A binder for this site on a bacterial DUF2237 domain-containing protein has to deal with mixed chemistry. Arginines and acidic side chains, which are costly to bury without partners, lie beside aromatic rings and exposed backbone on a surface of helices and loops. Here a nanobody was fitted to that surface through successive swaps. All structures and binding effects were computed, and none was measured.

Target sequence: MANQKNVLGTTLKLCCGNTGYTREGFCYVPEGDIGNHSVCAIVSEEFLNYSLSRGNDLITPNPMYQFKGLKPGDKWCLCAMRWREALNMDVAPKIDLEATNEAALTIIPLETLQQFSYKN

Starting nanobody: QVQLQESGGGLVQAGGSLRLSCAASGSSISDYALGWYRQAPGKLRELVAAISSGGITVYADSVKGRFTISRDNAKNTVYLQMNSLKAEDTAVYYCNAEKAIIDLSTQYWGQGTQVTVSS

Predicted starting complex, target first:
Amino acid sequence: MANQKNVLGTTLKLCCGNTGYTREGFCYVPEGDIGNHSVCAIVSEEFLNYSLSRGNDLITPNPMYQFKGLKPGDKWCLCAMRWREALNMDVAPKIDLEATNEAALTIIPLETLQQFSYKN
Amino acid sequence: QVQLQESGGGLVQAGGSLRLSCAASGSSISDYALGWYRQAPGKLRELVAAISSGGITVYADSVKGRFTISRDNAKNTVYLQMNSLKAEDTAVYYCNAEKAIIDLSTQYWGQGTQVTVSS
Repeated sequence: MANQKNVLGTTLKLCCGNTGYTREGFCYVPEGDIGNHSVCAIVSEEFLNYSLSRGNDLITPNPMYQFKGLKPGDKWCLCAMRWREALNMDVAPKIDLEATNEAALTIIPLETLQQFSYKN
Repeated sequence: QVQLQESGGGLVQAGGSLRLSCAASGSSISDYALGWYRQAPGKLRELVAAISSGGITVYADSVKGRFTISRDNAKNTVYLQMNSLKAEDTAVYYCNAEKAIIDLSTQYWGQGTQVTVSS
């Protein structure tokens, strides 16, 4: 897991404290991650509502899974296919490229990800 | 565990209408988000319309005002009413049921039904 690379070809950086398939804060994509949770996104209200409409409630706390719920501005490791779908629906959130795993490139072109780079 | 079967596809002239149905079996769809996707040859499958378990809808910009998704949980069925059809709507249409727990999803897909819009 350590030494995975981001979409820029450098060492993958931390996304957010307890996100990621492994819940280690990095968007690691191990062999068992069929969903490819590679995209470190800064979620927006629009994305969260879209995600809810698709049956993925990321807003409501879920204590069974130690999940506090997300608010606009929070970072989360998203499924790459879900991010691409959000893009096609015009609700894709901005991306932290240094924290986005290179595995995202199997689904999303680099130039597309770069257009959504988060600057803060 | 959920099986989905689409129906209602076919050949239609531009400007015409079709109503797609997707019947589910195996389990109730009440707790699932339901969606219609389409895939034209050489293109990626794209979301057309979705409806949450609570009735919240979303539509692709290309179909807003022309397509309407609805669900009938008692009949375990989701519908897509397609009006003012255009040649670019030609695709295989797939029914989808999805439920996720914190970005970890379970999805079920139908086999698809062909919609062909002639000019």

Numbering runs sequentially along each chain, without an antibody scheme. Swapped residues always belong to the nanobody, and the partners they touch belong to the target. The parent is the best design up to that point.

At the start, the nanobody's framework Y37 hydrogen-bonded to target R54 and E85, and its L47 lay against both of these and M89. CDR2 rested near target L52 and S53, while CDR3 reached across N56 toward H37 and the aromatic group of Y65, F67 and W76.

The first variant was A33T/E98D/A100I/L104M. In CDR1, A33 had touched target R54. In CDR3, E98 had formed salt bridges with R54 and R82, A100 had touched N56 and made a backbone hydrogen bond with G55, and L104 had leaned on Y21. Predicted binding was stronger, and this became the parent. T33 hydrogen-bonded to the R54 backbone, D98 kept only the R82 bridge, I100 traded the backbone bond for packing across G55, N56 and R82, and M104 also reached H37. The added packing may have outweighed the lost polar contacts, though no swap was isolated.

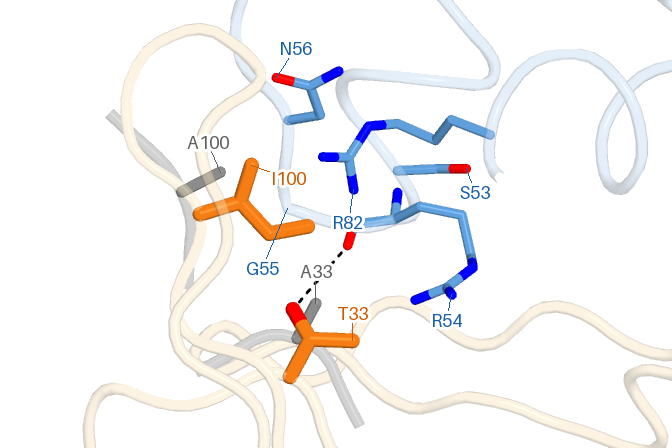
A100I and A33T near target R54, G55, N56 and R82, with old side chains gray, new ones orange and target residues blue. Here and below, any dashes link polar atoms that lie close in one sampled model; the text counts only contacts that most of the models share.

Next came A50V/I101V/I102P/S105T. A50 in CDR2 had rested on target R54, I101 on Y65, and I102 on N62, Y65, F67 and W76, while S105 hydrogen-bonded to R82. The variant scored far below the parent and could not be placed reliably on the target. Proline restricts the backbone and offers less hydrophobic reach, so it may have disturbed CDR3.

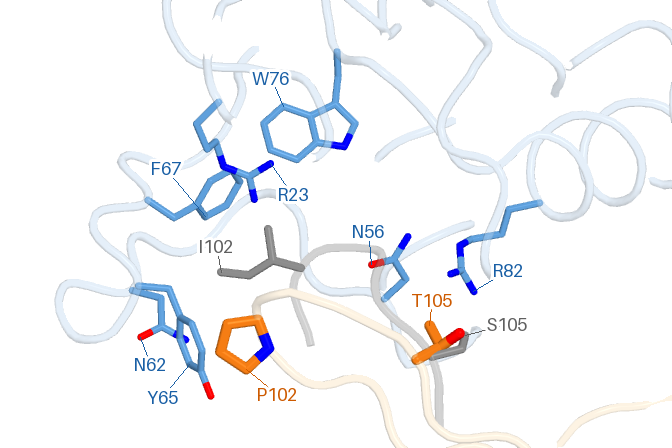
I102P and S105T overlaid on the parent's pose, near target Y65, F67, W76 and R82.

S52T/D103E paired two conservative swaps. S52 in CDR2 had only grazed target S53. D103 had formed a salt bridge with R82, hydrogen bonds with H37, N56, R82 and the C79 backbone, and packing against H37 and L78. This was a much poorer predicted binder, with no dependable pose. Glutamate keeps the charge but carries it farther out, which could strain such a network; the threonine may also have contributed.

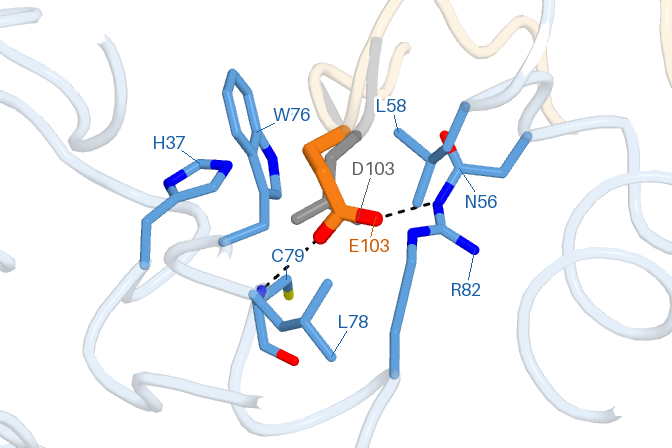
D103E among target H37, N56, L78, C79 and R82.

I102M/D103Y/M104S changed consecutive CDR3 residues, which had held the target's aromatic group, the polar site at R82, and Y21 and H37, respectively. Predicted binding was far weaker and the placement uncertain. Tyrosine cannot replace the salt bridge, and serine has little surface to offer an aromatic ring, so several losses probably added up.

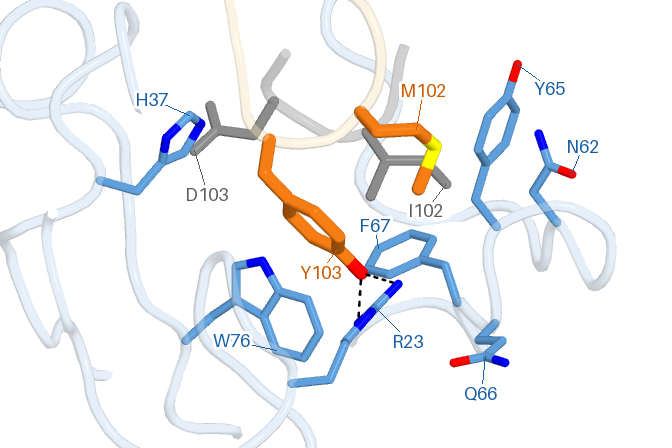
D103Y and I102M near target H37, Y65, F67 and W76.

In I56T/I100L/S105I, the outgoing I56 of CDR2 had packed against target S53, I100 against G55, N56 and R82, and S105 had hydrogen-bonded to R82. The result was greatly inferior by the score, and no convincing complex emerged. Isoleucine at 105 lacks the hydroxyl for that bond, and leucine's different branching may fit less well at 100.

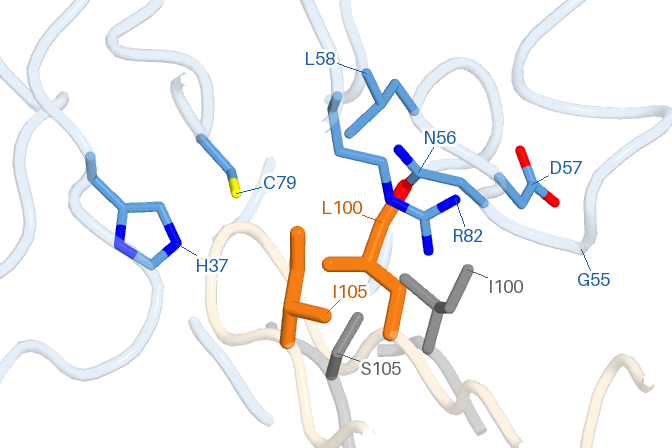
I100L and S105I near target G55, N56 and R82.

T33A/S52N/M104L restored two starting residues and altered CDR2. T33 had bonded to the target's R54 backbone, S52 had hardly reached S53, and M104 had covered Y21 and H37. It scored above the parent and replaced it. N52 hydrogen-bonded to the L52 backbone and packed on S53, and D98 regained a salt bridge with R54. A33 made only faint contact, and L104 let go of H37. Asparagine's longer polar reach is a plausible source of the gain, as is the restored bridge.

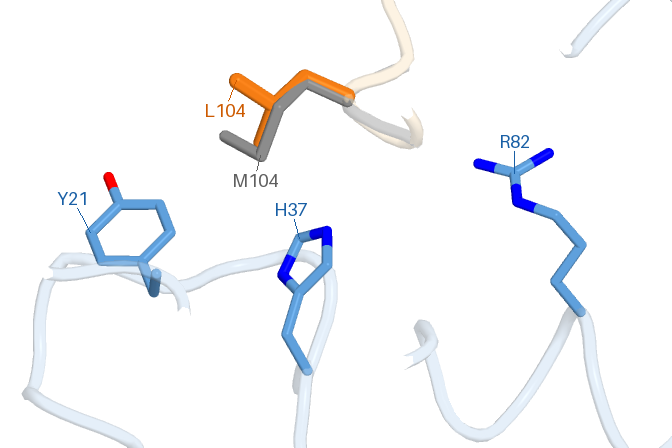
M104L beside target Y21, H37 and R82.

N52T/I102F involved the asparagine bonded to the target's L52 backbone and the isoleucine lying against Y65, F67 and W76. Predicted binding became much weaker, without a trustworthy pose. Threonine may be too short to make the bond, and a rigid phenyl ring may not fit where isoleucine did.

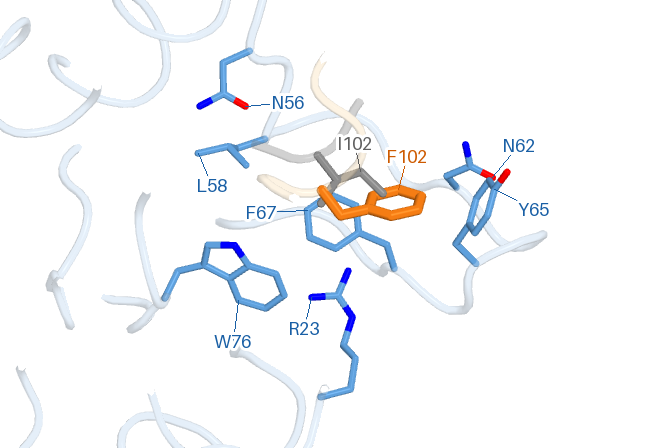
I102F near target N62, Y65, F67 and W76.

Y59R/L104M followed. Y59 in CDR2 had just brushed target M89, and L104 had packed on Y21. The variant was a better predicted binder and was carried forward. M104 again reached H37, R59 stayed at the margin near M89, and I56 loosened from S53. The flexible methionine may have helped, but the previous gain had included the opposite swap, and the contacts do not reveal what the arginine contributed.

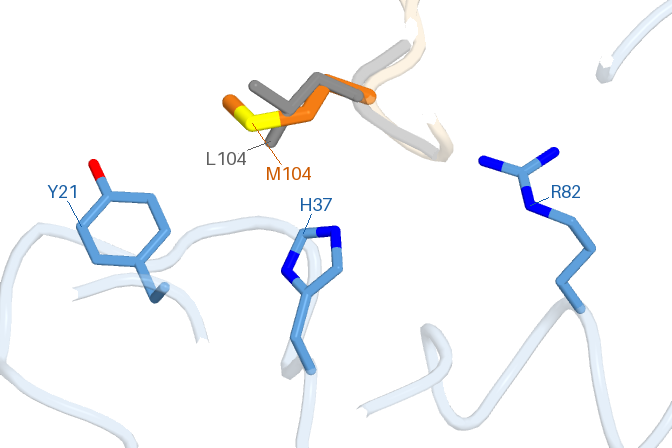
L104M beside target Y21, H37 and R82.

I56D/D98R changed two charges. I56 was by then scarcely touching target S53, and D98 was paired with R54. The variant fell far below the parent in score, with its position on the target unresolved. Putting an arginine near R54 and R82 probably turned attraction into repulsion, although the new acid at 56 cannot be excluded.

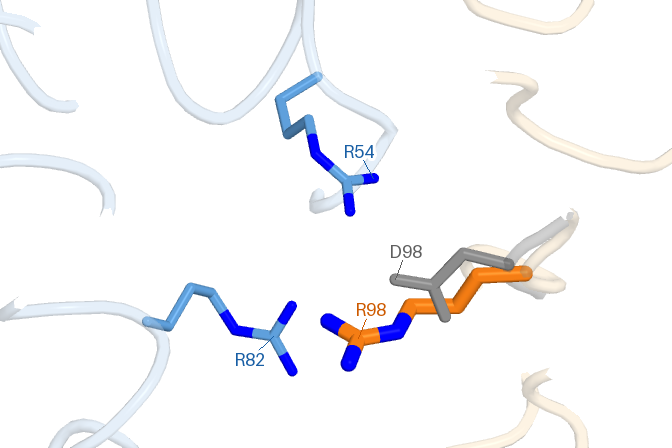
D98R overlaid on the parent's pose, near target R54 and R82.

For A50V/N52G/D103Y, the old contacts were a light touch on target R54, the bond to the L52 backbone, and the network around R82. It was a far poorer predicted binder and had no reliable pose. Neither glycine nor tyrosine could be expected to reproduce the polar contacts of the side chain it replaced.

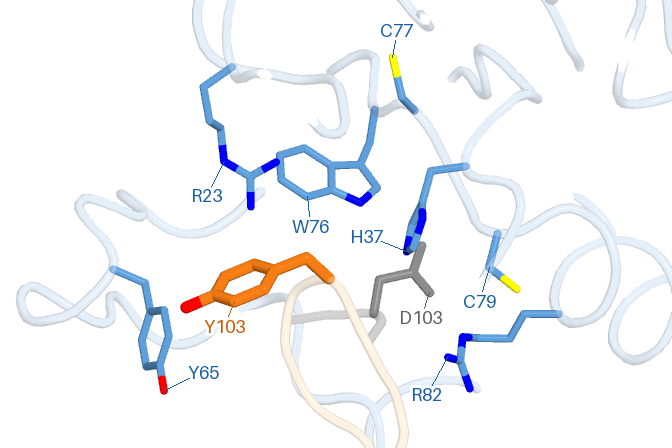
D103Y overlaid on the parent's pose, near target H37, C79 and R82.

A33P/V58N replaced an alanine that skimmed target R54 and G55 and a CDR2 valine packed against Y50 and M89. By the score it was greatly inferior. P33 packed on R54, and N58 touched Y50 and R54 and hydrogen-bonded to S53. However, position 58 lost M89, and both the N52 backbone bond and the D98 bridge to R54 disappeared. The new contacts apparently came with a shift that cost more useful ones.

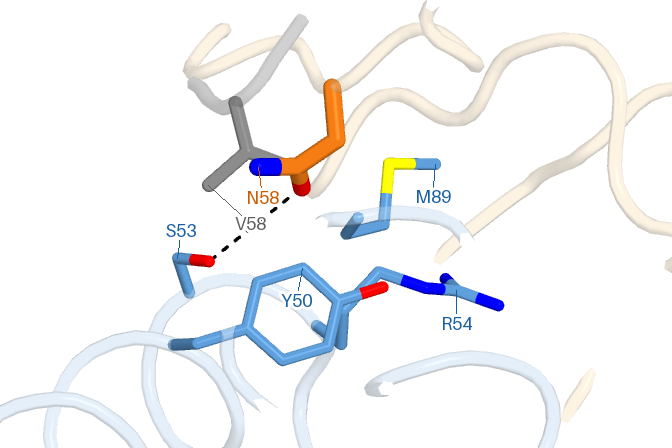
V58N among target Y50, S53, R54 and M89.

A50Q/V58H/I100S/M104T made four nonpolar positions polar. A50 had lain close to target R54, V58 on Y50 and M89, I100 over G55, N56 and R82, and M104 on Y21 and H37. Predicted binding was much weaker, and the model found no secure placement. Hydrophobic packing was probably lost at several places together.

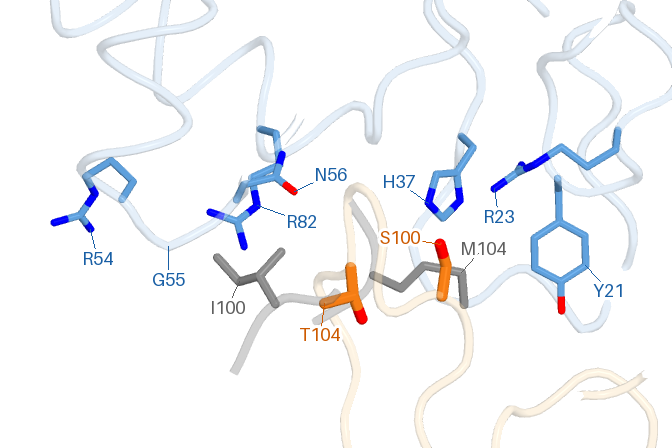
M104T and I100S near target Y21, H37, G55, N56 and R82.

In N52S/I56Q/N96I, N52 had supplied the bond to the target's L52 backbone, while I56 and N96 had only glancing contact with S53 and R54, respectively. The variant scored far below the parent. Q56 packed against L52 and S53, but S52 lost the hydrogen bond, I96 found no stable partner, and M104 slipped off H37. This supports a role for N52, though the new isoleucine could also have unsettled the base of CDR3.

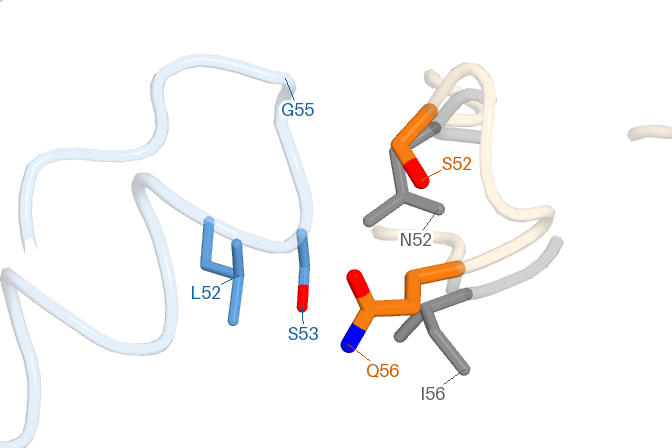
N52S and I56Q beside target L52, S53 and G55.

A50S/D98N/I100L altered the alanine near target R54, the aspartate paired with that arginine, and the isoleucine over G55, N56 and R82. The outcome was a much poorer predicted binder with an uncertain pose. Asparagine keeps aspartate's shape without its charge, so the missing salt bridge is a reasonable suspect, alongside the leucine.

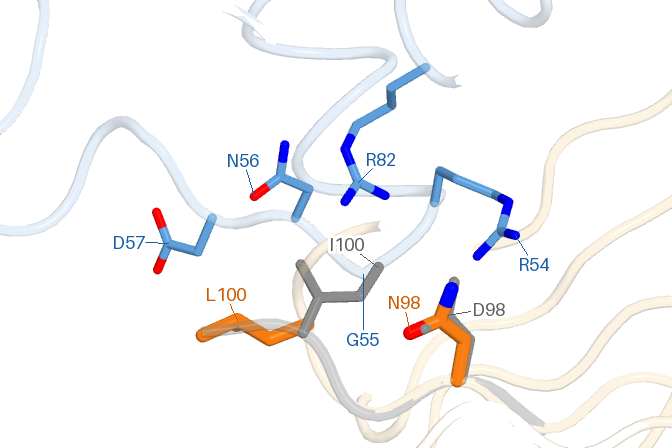
I100L and D98N overlaid on the parent's pose, near target R54, N56 and R82.

N52G/I100V/I101V/I102L exchanged the residue bonded to the target's L52 backbone and the run of isoleucines stretching from G55 to the aromatic group. It was far inferior by the score and lacked a credible pose. CDR3 stayed just as nonpolar in character, so side-chain shape may matter there, but the glycine alone might account for the loss.

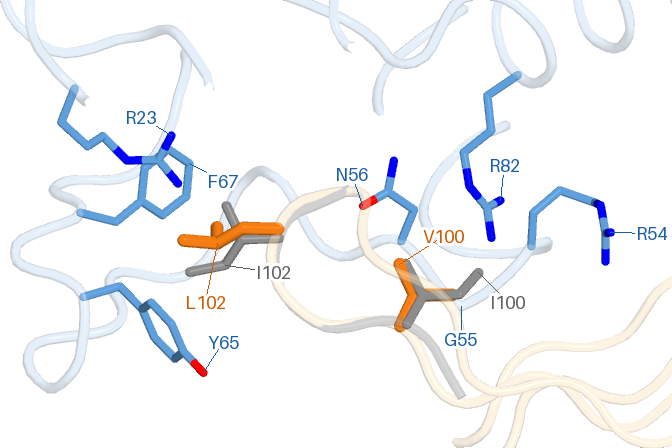
I102L and I100V near target G55, N56, Y65 and F67.

With A50Q/N96G/D103W, two residues at the fringe of target R54 were swapped along with the aspartate bound to N56, C79 and R82. Predicted binding was far weaker, and no pose could be trusted. A bulky, neutral indole seems ill suited to a site that had accommodated a small carboxylate.

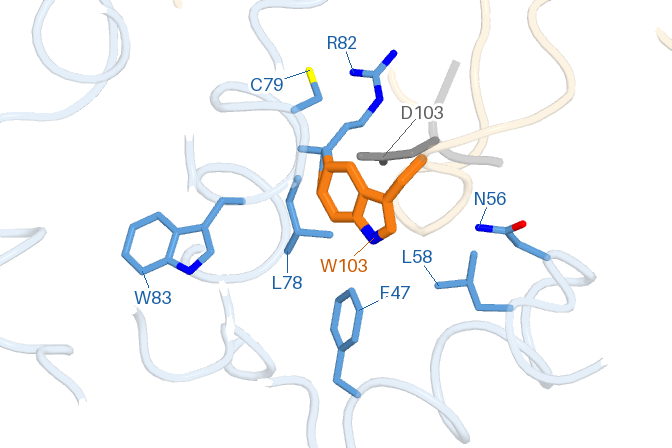
D103W among target N56, L78, C79 and R82.

I100S/S105D changed two neighbors of target R82: I100 had packed on it and on G55 and N56, and S105 had hydrogen-bonded to it. The score lay far below the parent's. S100 hydrogen-bonded to N56 and D105 formed a salt bridge with R82, yet position 100 no longer covered G55 or R82. Polar bonds must repay the cost of shedding water, and these perhaps could not make up for the packing. A further acid near D103 may also have been unfavorable.

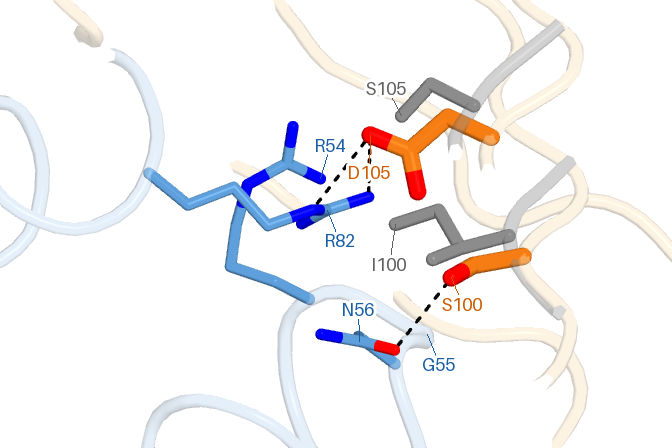
I100S and S105D near target G55, N56 and R82.

R59K/I102Y/D103L involved the marginal contact with target M89, the packing on the aromatic group, and the polar network at R82. It was a far poorer predicted binder, with no well-defined placement. Leucine is close to aspartate in shape, but its side chain offers neither charge nor hydrogen bonds, which probably left the target's polar groups unsatisfied.

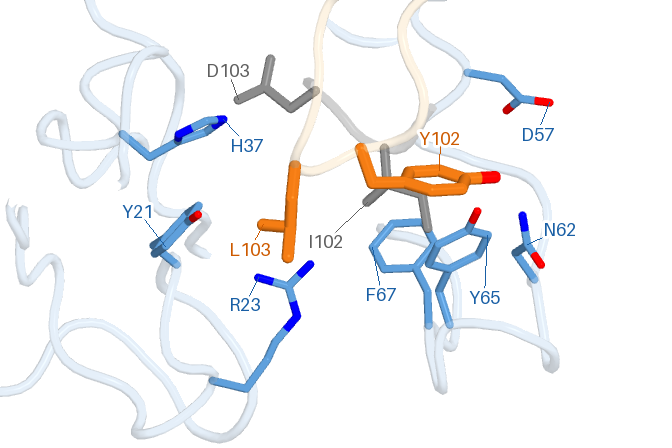
D103L and I102Y overlaid on the parent's pose, near target H37, N62, Y65 and F67.

In I102T/D103E, the isoleucine had spanned target N62, Y65, F67 and W76, and the aspartate had engaged H37, N56, L78, C79 and R82. Predicted binding was much weaker. E103 preserved the salt bridge and most of the hydrogen bonds, whereas T102 touched only Y65 and M104 lost H37. The reduced packing is a likely cause, although both variants carrying glutamate here fared badly, so its extra length may also have cost something.

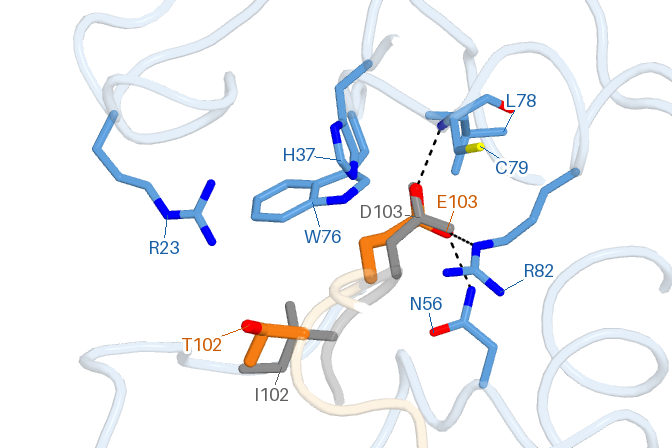
D103E and I102T near target H37, N56, W76, C79 and R82.

The best design overall was the parent produced by Y59R/L104M, which differed from the start by S52N/Y59R/E98D/A100I/L104M. It scored far above the starting nanobody, and its interface was modelled with confidence.

Final nanobody: QVQLQESGGGLVQAGGSLRLSCAASGSSISDYALGWYRQAPGKLRELVAAINSGGITVRADSVKGRFTISRDNAKNTVYLQMNSLKAEDTAVYYCNADKIIIDMSTQYWGQGTQVTVSS

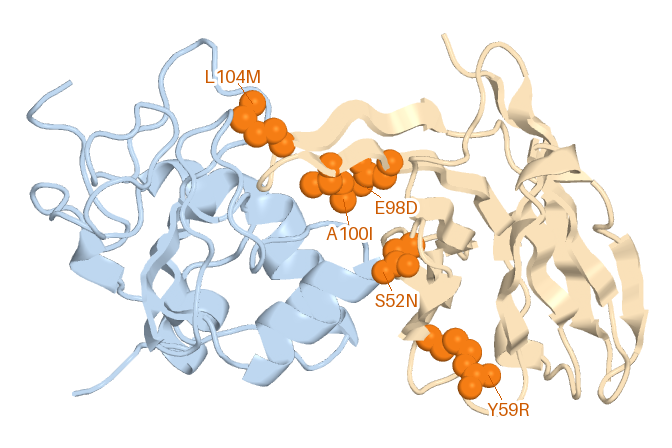
The final complex, with the target pale blue, the nanobody pale orange and the side chains that differ from the start as orange spheres.

Because the swaps always came in groups, the preferences at single positions remain inferences. The predictions favored a CDR3 that surrounds a small acid with nonpolar side chains. D103 engaged target R82, N56, H37 and the C79 backbone, and every variant that replaced it scored far below its parent. Around it, the favored residues were isoleucine at 100 over G55, N56 and R82, isoleucine at 101 on Y65, and isoleucine at 102 against the aromatic group. Methionine or leucine suited 104, next to Y21, and serine at 105 supplied a hydrogen bond to R82.

Elsewhere, the predictions favored an acid at 98 facing the target's arginines, asparagine at 52 to reach the L52 backbone, and a small hydrophobe at 58 against Y50 and M89. Framework Y37 and L47 also carried the interface but were never varied, and neither was D61, which remained close to the like charge of target D90. They argued against neutral or positive residues at 98 and 103, aromatic rings at 102 and 103, and small polar residues in place of the CDR3 hydrophobes, even where these offered a new hydrogen bond.